# Mutating a helical binder against a Methylobacterium chemotaxis protein

A single phenylalanine stands among the methionines, leucines and charged side chains that line a helical stretch of the target, a chemotaxis protein from Methylobacterium. An 82-residue minibinder lays two helices along this stretch.

Target sequence: MNGQITYLNAGPGSEQTTMEPAPTDASNTIEKVRELLYGNAMRSQGRRVEDLREAMTDLEQRMVQRFNDMQKSIDALALSLRMEQSNAVRAIGGAVTEMGRQISALADRNP

Starting binder: SQKENAKNIIKVLKEIKKDLKKFKKLAKEVKKDVDDDDKEFVKELIKYLVKLIKVAEEKIKQAKKLLKIIEEKEEEEEEEED

Backbone model:
Amino acid sequence: MNGQITYLNAGPGSEQTTMEPAPTDASNTIEKVRELLYGNAMRSQGRRVEDLREAMTDLEQRMVQRFNDMQKSIDALALSLRMEQSNAVRAIGGAVTEMGRQISALADRNP
Amino acid sequence: SQKENAKNIIKVLKEIKKDLKKFKKLAKEVKKDVDDDDKEFVKELIKYLVKLIKVAEEKIKQAKKLLKIIEEKEEEEEEEED
């Protein structure tokens, strides 16, 4: 056969921008592992180690993905706060310049 | 809103942490009922879950730090109105 041994979770990467699988995917993975550790593994002892190893790998991949997504959100928020401070300083400068123009225009109308 | 975004990040991370803790509790219960070879495997799973819980806690701390910055900024804006 081919190198399919290492392929895992190919389904979520189909693309699209409406990605919010995180809470549902995490719950489904935890339920699957719970069944392997407590329910199905007790009934089928001969496969239990291999099924648990597969579920562990699946859990790791899903949790790493969720943590990476959360880290990206944290980093984006941090960047947004820094850029907002810089933009606020620039906007103040522009407002002061415009106020100067309005004051000058008012003075010209009331010699 | 930045504040709502920070709160949502914290909420999601706390949900992940709660699910990992439920998983860890289940693994500890199963460890009591399996033979010695399987106990070692379940023990490694528990160790890995503890590691993931710690990662979640670290990211919660980062998000809470950002939320504190946002809240301090809002307090400063309110003081300027006084």
């Amino acid at each position: 056969m081919n190198g399919q041994i290492t392929y895992l979770n190919a389904g979520p990467g189909s693309e699209q921008t409406t990605m919010e699988p995180a809470p549902t995917d995490a719950s489904n993975t935890i339920e699957k592992v719970r069944e392997l550790l407590y329910g199905n593994a007790m009934r089928s002892q001969g496969r239990r180690v291999e099924d648990l190893r597969e579920a562990m790998t699946d859990l790791e991949q899903r949790m790493v993905q969720r943590f990476n997504d959360m880290q990206k959100s944290i980093d984006a928020l941090a960047l947004s706060l820094r850029m907002e401070q810089s933009n606020a300083v620039r906007a103040i400068g522009g407002a002061v310049t415009e106020m100067g123009r309005q004051i000058s225009a008012l003075a010209d109308r009331n010699p | 809103s930045q504040k709502e975004n920070a709160k949502n990040i914290i909420k999601v991370l706390k949900e992940i942490k709660k699910d990992l803790k439920k998983f860890k509790k289940l693994a500890k219960e199963v460890k009591k009922d399996v033979d010695d070879d399987d106990k070692e495997f379940v023990k490694e799973l528990i160790k890995y879950l503890v590691k993931l819980i710690k990662v979640a806690e670290e990211k919660i701390k980062q998000a809470k730090k950002l939320l504190k910055i946002i809240e301090e900024k809002e307090e400063e804006e309110e003081e300027e109105e006084d």

All structures are computed, and every change in binding reflects a model's assessment of the predicted interface, not a measurement. Each round mutates the working design, the best so far, and its mutations are carried forward only if they improve on it. Residues belong to the binder unless assigned to the target.

## Round 1: A6V + I9V

Once A6V + I9V is in the sequence, predicted affinity is lower. In the working design, A6 grazes target L77 and I9 rests against target S73 and I74. The variant has no reliable pose, so whether enlarging one side chain or shortening the other is responsible remains open.

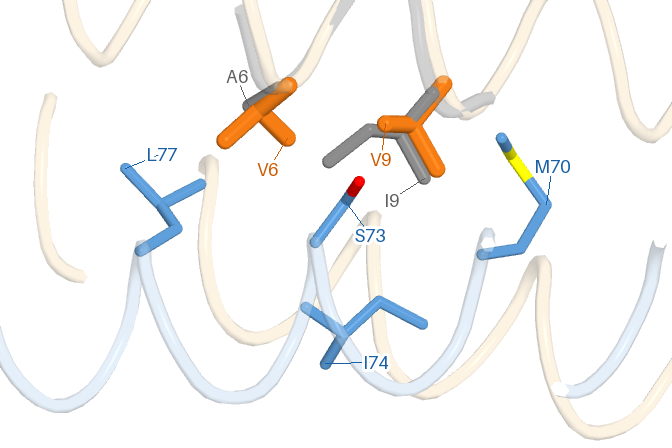
A6V + I9V overlaid on the earlier pose near target S73, I74 and L77, with old side chains gray, new ones orange and target residues blue. Here and below, any dashes link polar atoms that lie close in one sampled model; the text follows the consensus of the predictions, so the two can differ.

## Round 2: Y48R + L49F

Y48R + L49F likely leaves complex formation about the same. On helix 2, arginine replaces the tyrosine's packing against target E60 with a salt bridge, and F49 reaches target M56. The pose shifts too, and the new contacts bring no evident net gain.

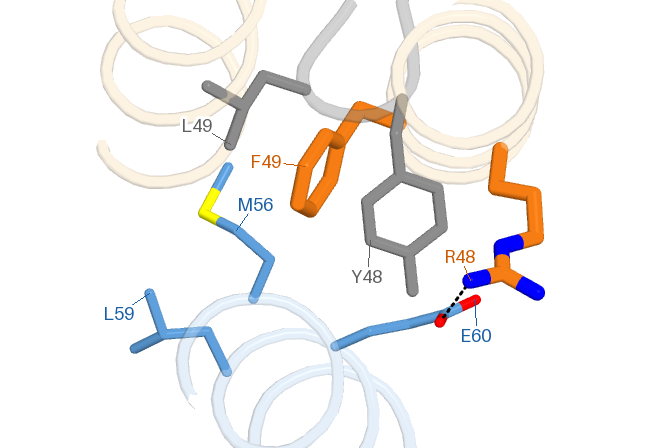
Y48R + L49F beside target M56, L59 and E60.

## Round 3: I16F + L52A

I16F + L52A is predicted to be unfavorable for binding. F16 adds target M63 to its contacts with target R66 and F67, but A52 scarcely reaches target M63 and F67, which the leucine covered. Plausibly, the ring on helix 1 cannot make up for the hollow left on helix 2.

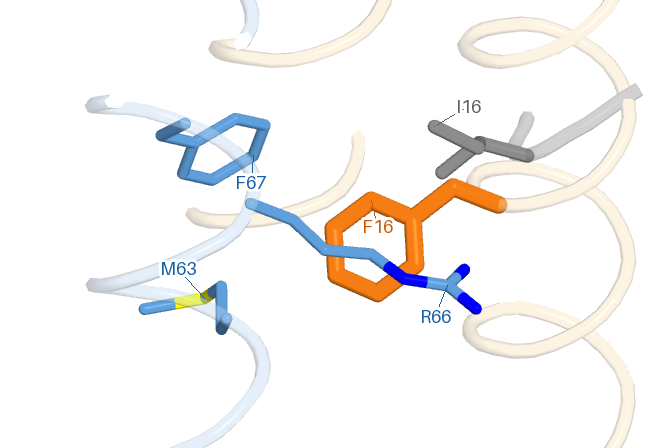
I16F with target M63, R66 and F67.

## Round 4: F23L + D35L

The modelled result of F23L + D35L is essentially unaffected binding. L23 keeps target I30 but gives up target V33 and L59. In the loop, D35 only brushes target Q45 and leucine finds no lasting partner, suggesting that this position contributes little.

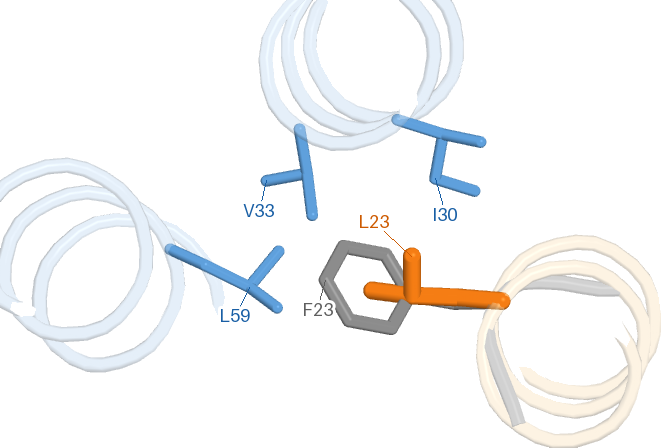
F23L near target I30, V33 and L59, with the old binder overlaid on the new pose.

## Round 5: V12N + F41E

With V12N + F41E in place, affinity is expected to be higher. N12 lies against target M70 as the valine did. F41 covered target L52, R53 and M56, whereas E41 forms a salt bridge with target R53, a natural partner for a carboxylate. Elsewhere, F23 gains target L52 and A55, and D19 pairs with target R66. Any of these changes may contribute, and both mutations enter the working design.

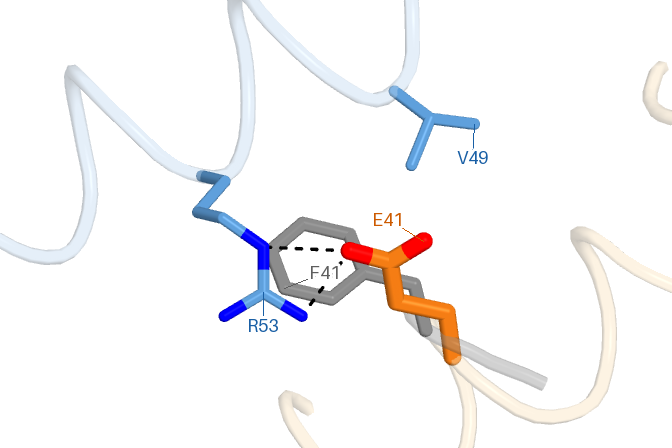
F41E near target V49 and R53, with the old binder overlaid on the new pose.

## Round 6: L20F + I70T

L20F + I70T likely disfavors complex formation. F20 meets target M63 just as leucine did, while the smaller, polar T70 keeps target L81 but loses target L77. D19's salt bridge and the hydrogen bond from Q62 to target Q71 also disappear. Thinner cover of the target's leucines is one possible cause.

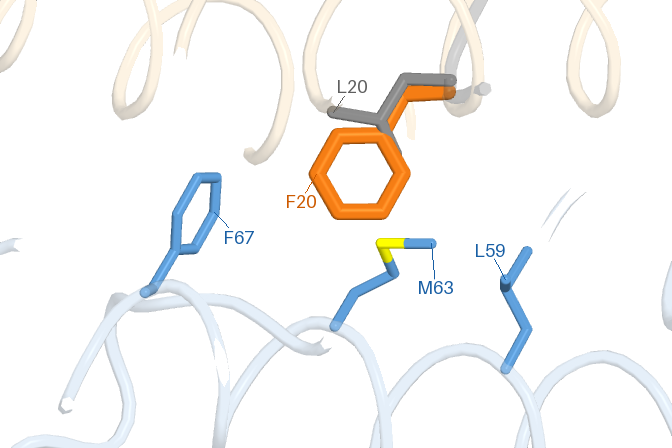
L20F among target L59, M63 and F67.

## Round 7: I9L + F23L + V30F + L66E

I9L + F23L + V30F + L66E is strongly unfavorable for predicted binding. All four original residues make nonpolar contacts, and no dependable pose emerges without them. F23L was tolerated earlier, though in a different background. Placing a charge where L66 meets target I74, L77, A78 and L81 is chemically suspect, but its share cannot be separated.

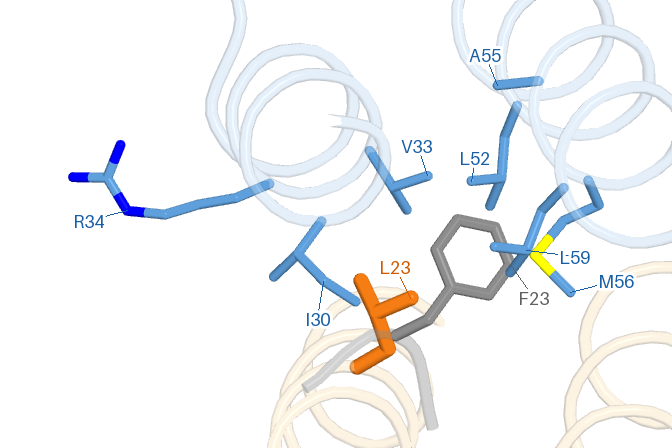
F23L with target V33, L52, A55, M56 and L59.

## Round 8: K22E + L66M

For K22E + L66M, the prediction is poorer binding. E22 gains a salt bridge to target R34, where lysine merely skimmed target I30. M66 keeps target L77, A78 and L81 but loses target I74, and Q62's hydrogen bond goes. Flexible methionine may fill this patch less snugly than branched leucine.

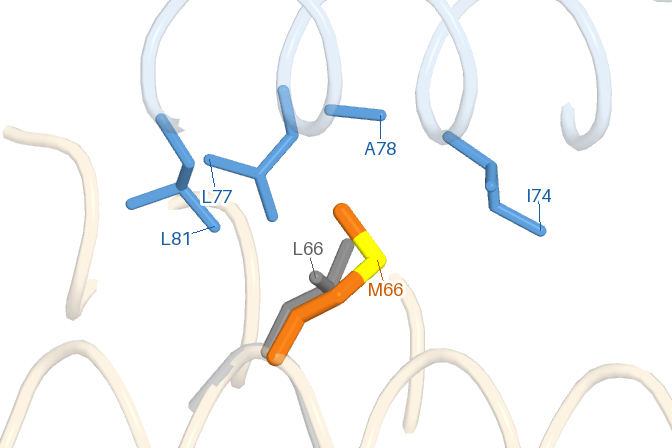
L66M against target I74, L77, A78 and L81.

## Round 9: L13I + Y48N

Once L13I + Y48N is introduced, computed affinity is roughly unchanged. Isoleucine preserves the contact with target M70. N48 gives up the tyrosine's hydrogen bond to target E60 and hardly reaches target M56, which suggests that the tyrosine is dispensable.

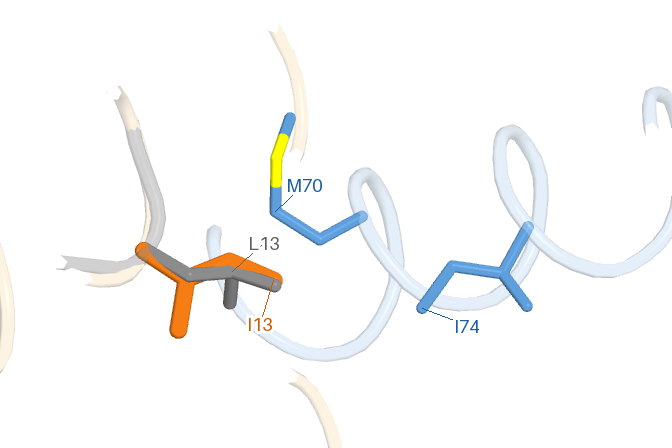
L13I near target M70 and I74, with the old binder overlaid on the new pose.

## Round 10: Q2K + E41L

Q2K + E41L likely works against complex formation. K2 keeps the hydrogen bond to target S80 and turns the one to target E84 into a salt bridge. L41, however, loses target R53 and finds no stable replacement, while V34, D38 and V42 let go of target V49 and L52. Together with round 5, this suggests that the glutamate helps secure this end of the interface.

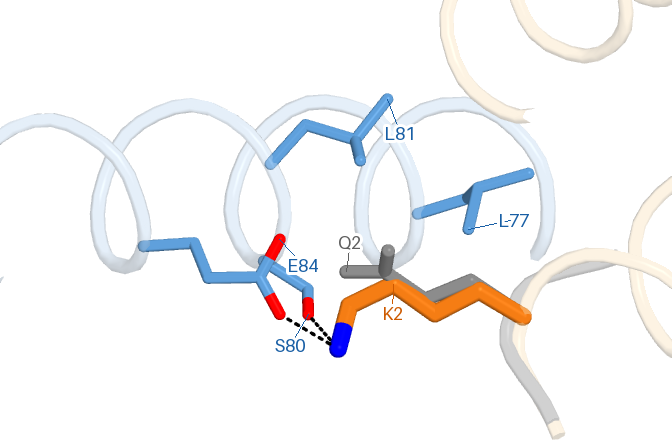
Q2K near target L77, S80, L81 and E84, with the old binder overlaid on the new pose.

## Round 11: L13Y + E29W

L13Y + E29W is modelled as unfavorable for binding. Y13 reaches beyond target M70 to target F67, I74 and the backbone of target Q71, while W29 loses the glutamate's faint contact with target Y38. K59, Q62 and L66 each lose a contact, so the tyrosine may be crowding helix 2 away from its partners.

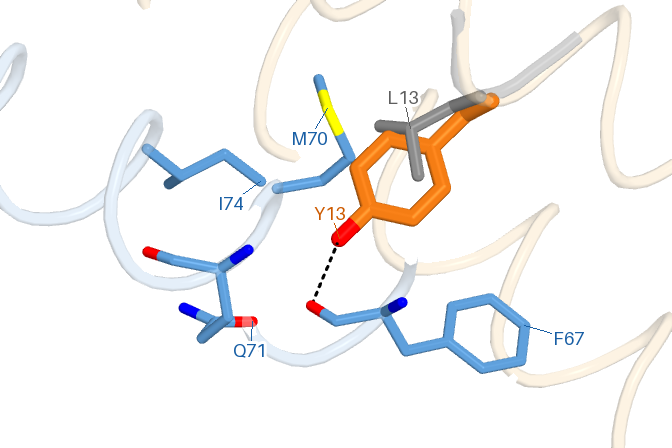
L13Y among target F67, M70, Q71 and I74, with the old binder overlaid on the new pose.

## Round 12: I16M + L20I

The predicted outcome of I16M + L20I is improved binding. M16 retains target R66 and F67 and adds target M63, while I20 retains target M63 and adds target F67. L13 now touches that phenylalanine too. Closer aliphatic packing around the ring seems to outweigh the loss of D19's salt bridge. Both mutations join the working design.

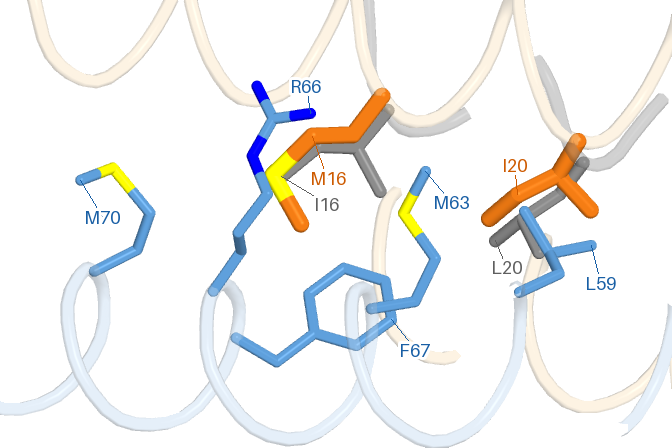
I16M + L20I around target M63, R66 and F67.

## Round 13: I20A + L45F

With I20A + L45F in the sequence, predicted affinity falls. Alanine is too short to hold target M63 and F67, and F45 keeps target M56 but loses target L52. D19's salt bridge returns without rescuing the variant, consistent with nonpolar packing mattering more here.

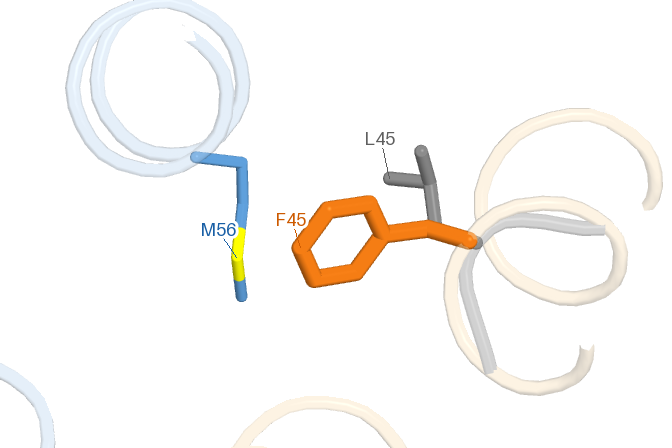
L45F beside target M56, with the old binder overlaid on the new pose.

## Round 14: A6R + L13F + L66F + K73S

A6R + L13F + L66F + K73S likely disfavors complex formation by a wide margin. R6 gains a firmer contact with target L77, but F13 loses target F67 and most of its hold on target M70, F66 loses target L81, and S73 cannot keep the salt bridge to target E84. The pose shifts, perhaps because two rings fit poorly in places occupied by leucine.

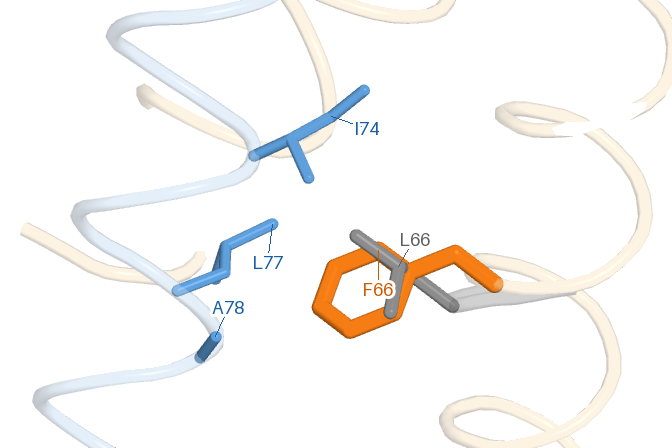
L66F near target I74, L77 and A78, with the old binder overlaid on the new pose.

## Round 15: N12S + L13S + L49Q + K59H

N12S + L13S + L49Q + K59H is expected to be unfavorable for binding. The serines largely withdraw from target M70, S13 abandons target F67, and Q49 only grazes target M56. H59 keeps the lysine's hydrogen bond to target Q71 and adds target M70 and I74, but this apparently cannot offset exchanging two leucines for polar residues.

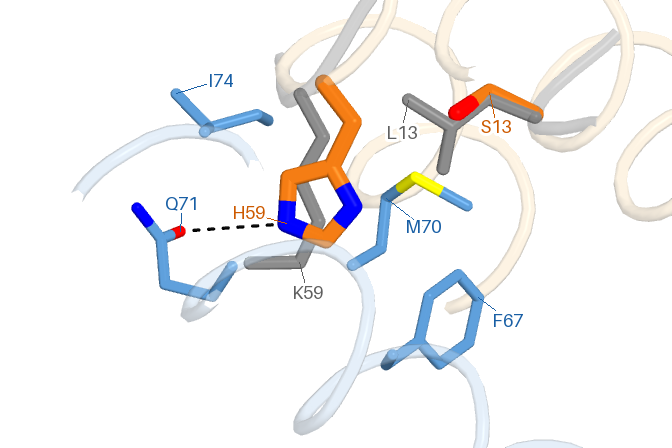
K59H + L13S with target F67, M70, Q71 and I74.

## Round 16: L66Q + I70F

For L66Q + I70F, the computed result is poorer binding. Polar Q66 loses target I74 and L81, and F70, despite its size, also loses target L81. Every replacement of L66 so far accompanies a decline, which points to a preference for leucine, although none is tested alone.

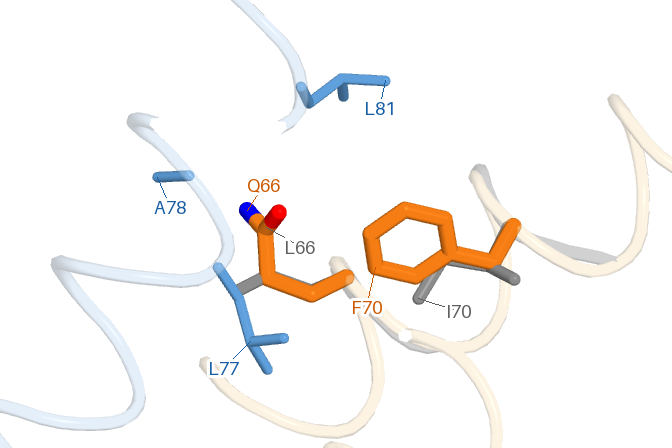
L66Q + I70F near target L77, A78 and L81, with the old binder overlaid on the new pose.

## Round 17: L13V + I69W

Once L13V + I69W is present, predicted affinity stays about level. V13 holds target M70 but loses target F67, while W69 lies against target L81 and R82, where isoleucine made little contact. The effects may cancel, or position 13 may simply accept branched aliphatic residues, as round 9 also suggests.

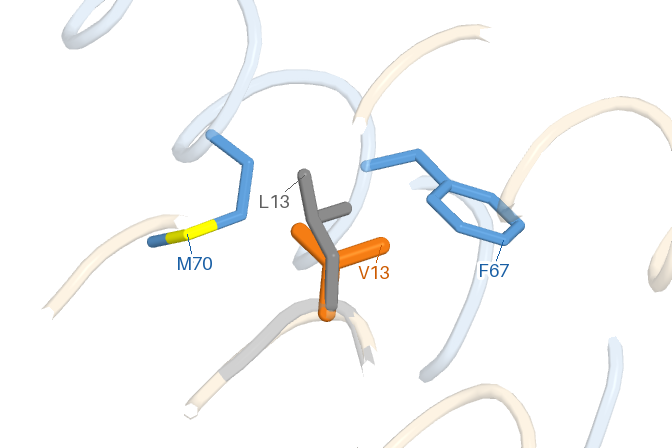
L13V near target F67 and M70, with the old binder overlaid on the new pose.

## Round 18: K18S + L45I + Y48R + K59L

K18S + L45I + Y48R + K59L likely favors complex formation. Position 18 stays clear of the target, and I45 preserves the contacts with target L52 and M56. R48 converts a hydrogen bond to target E60 into a salt bridge. L59 surrenders the hydrogen bond to target Q71 but packs against target F67, Q71 and I74. Since Y48R brought no net gain in round 2, the nonpolar L59 is an attractive but unproven explanation. All four mutations are kept.

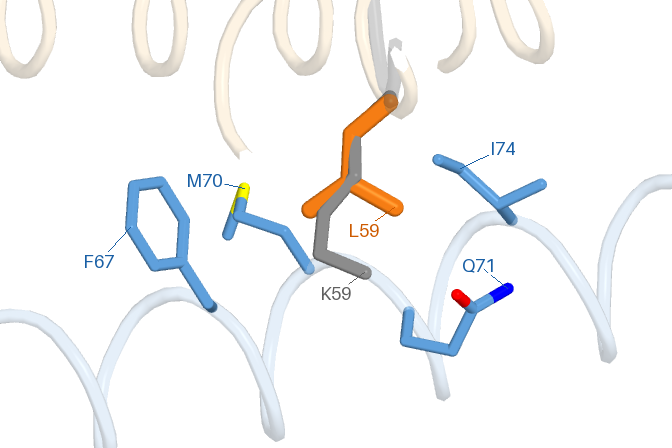
K59L among target F67, M70, Q71 and I74.

## What the target asks of a binder

The best design combines V12N + F41E, I16M + L20I and K18S + L45I + Y48R + K59L. Its modelled interface is confident, and its predicted binding is far better than that of the starting binder.

Final binder: SQKENAKNIIKNLKEMKSDIKKFKKLAKEVKKDVDDDDKEEVKEIIKRLVKLIKVAEELIKQAKKLLKIIEEKEEEEEEEED

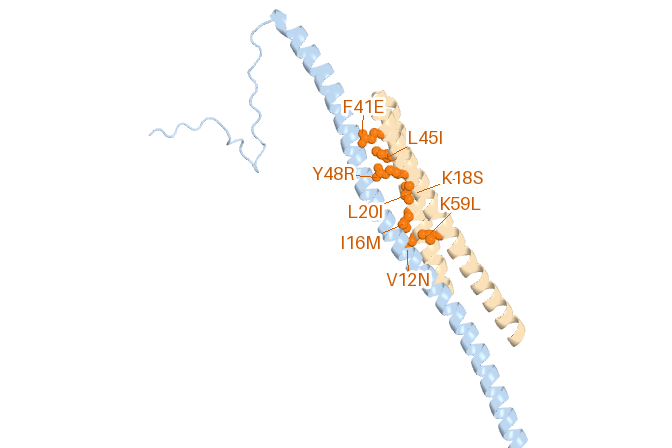
The whole final complex, with the target pale blue, the binder pale orange and side chains that differ from the start as orange spheres.

The predictions favor aliphatic side chains surrounding target F67 and its neighbors M63 and M70. The binder supplies these with L13, M16 and I20 on helix 1 and L52, V55, A56 and L59 on helix 2. Its I9, L66 and I70 extend the cover over target I74, L77 and L81, while F23, I45 and L49 cover the region around target L52 and M56.

Charged and polar partners flank this core. Glutamate at position 41, facing target R53, has the best support. R48 pairs with target E60, though it appears replaceable, K73 pairs with target E84, and Q62 hydrogen-bonds to target Q71.

Because the mutations come in groups, the cautions are inferences. The predictions disfavor aromatic rings at 13, 16, 20, 45, 66 and 70, alanine at 20 or 52, polar residues at 13 or 70, and replacing I9 or L66. Above all, they favor medium-sized nonpolar side chains that fit the core without costing their neighbors a contact.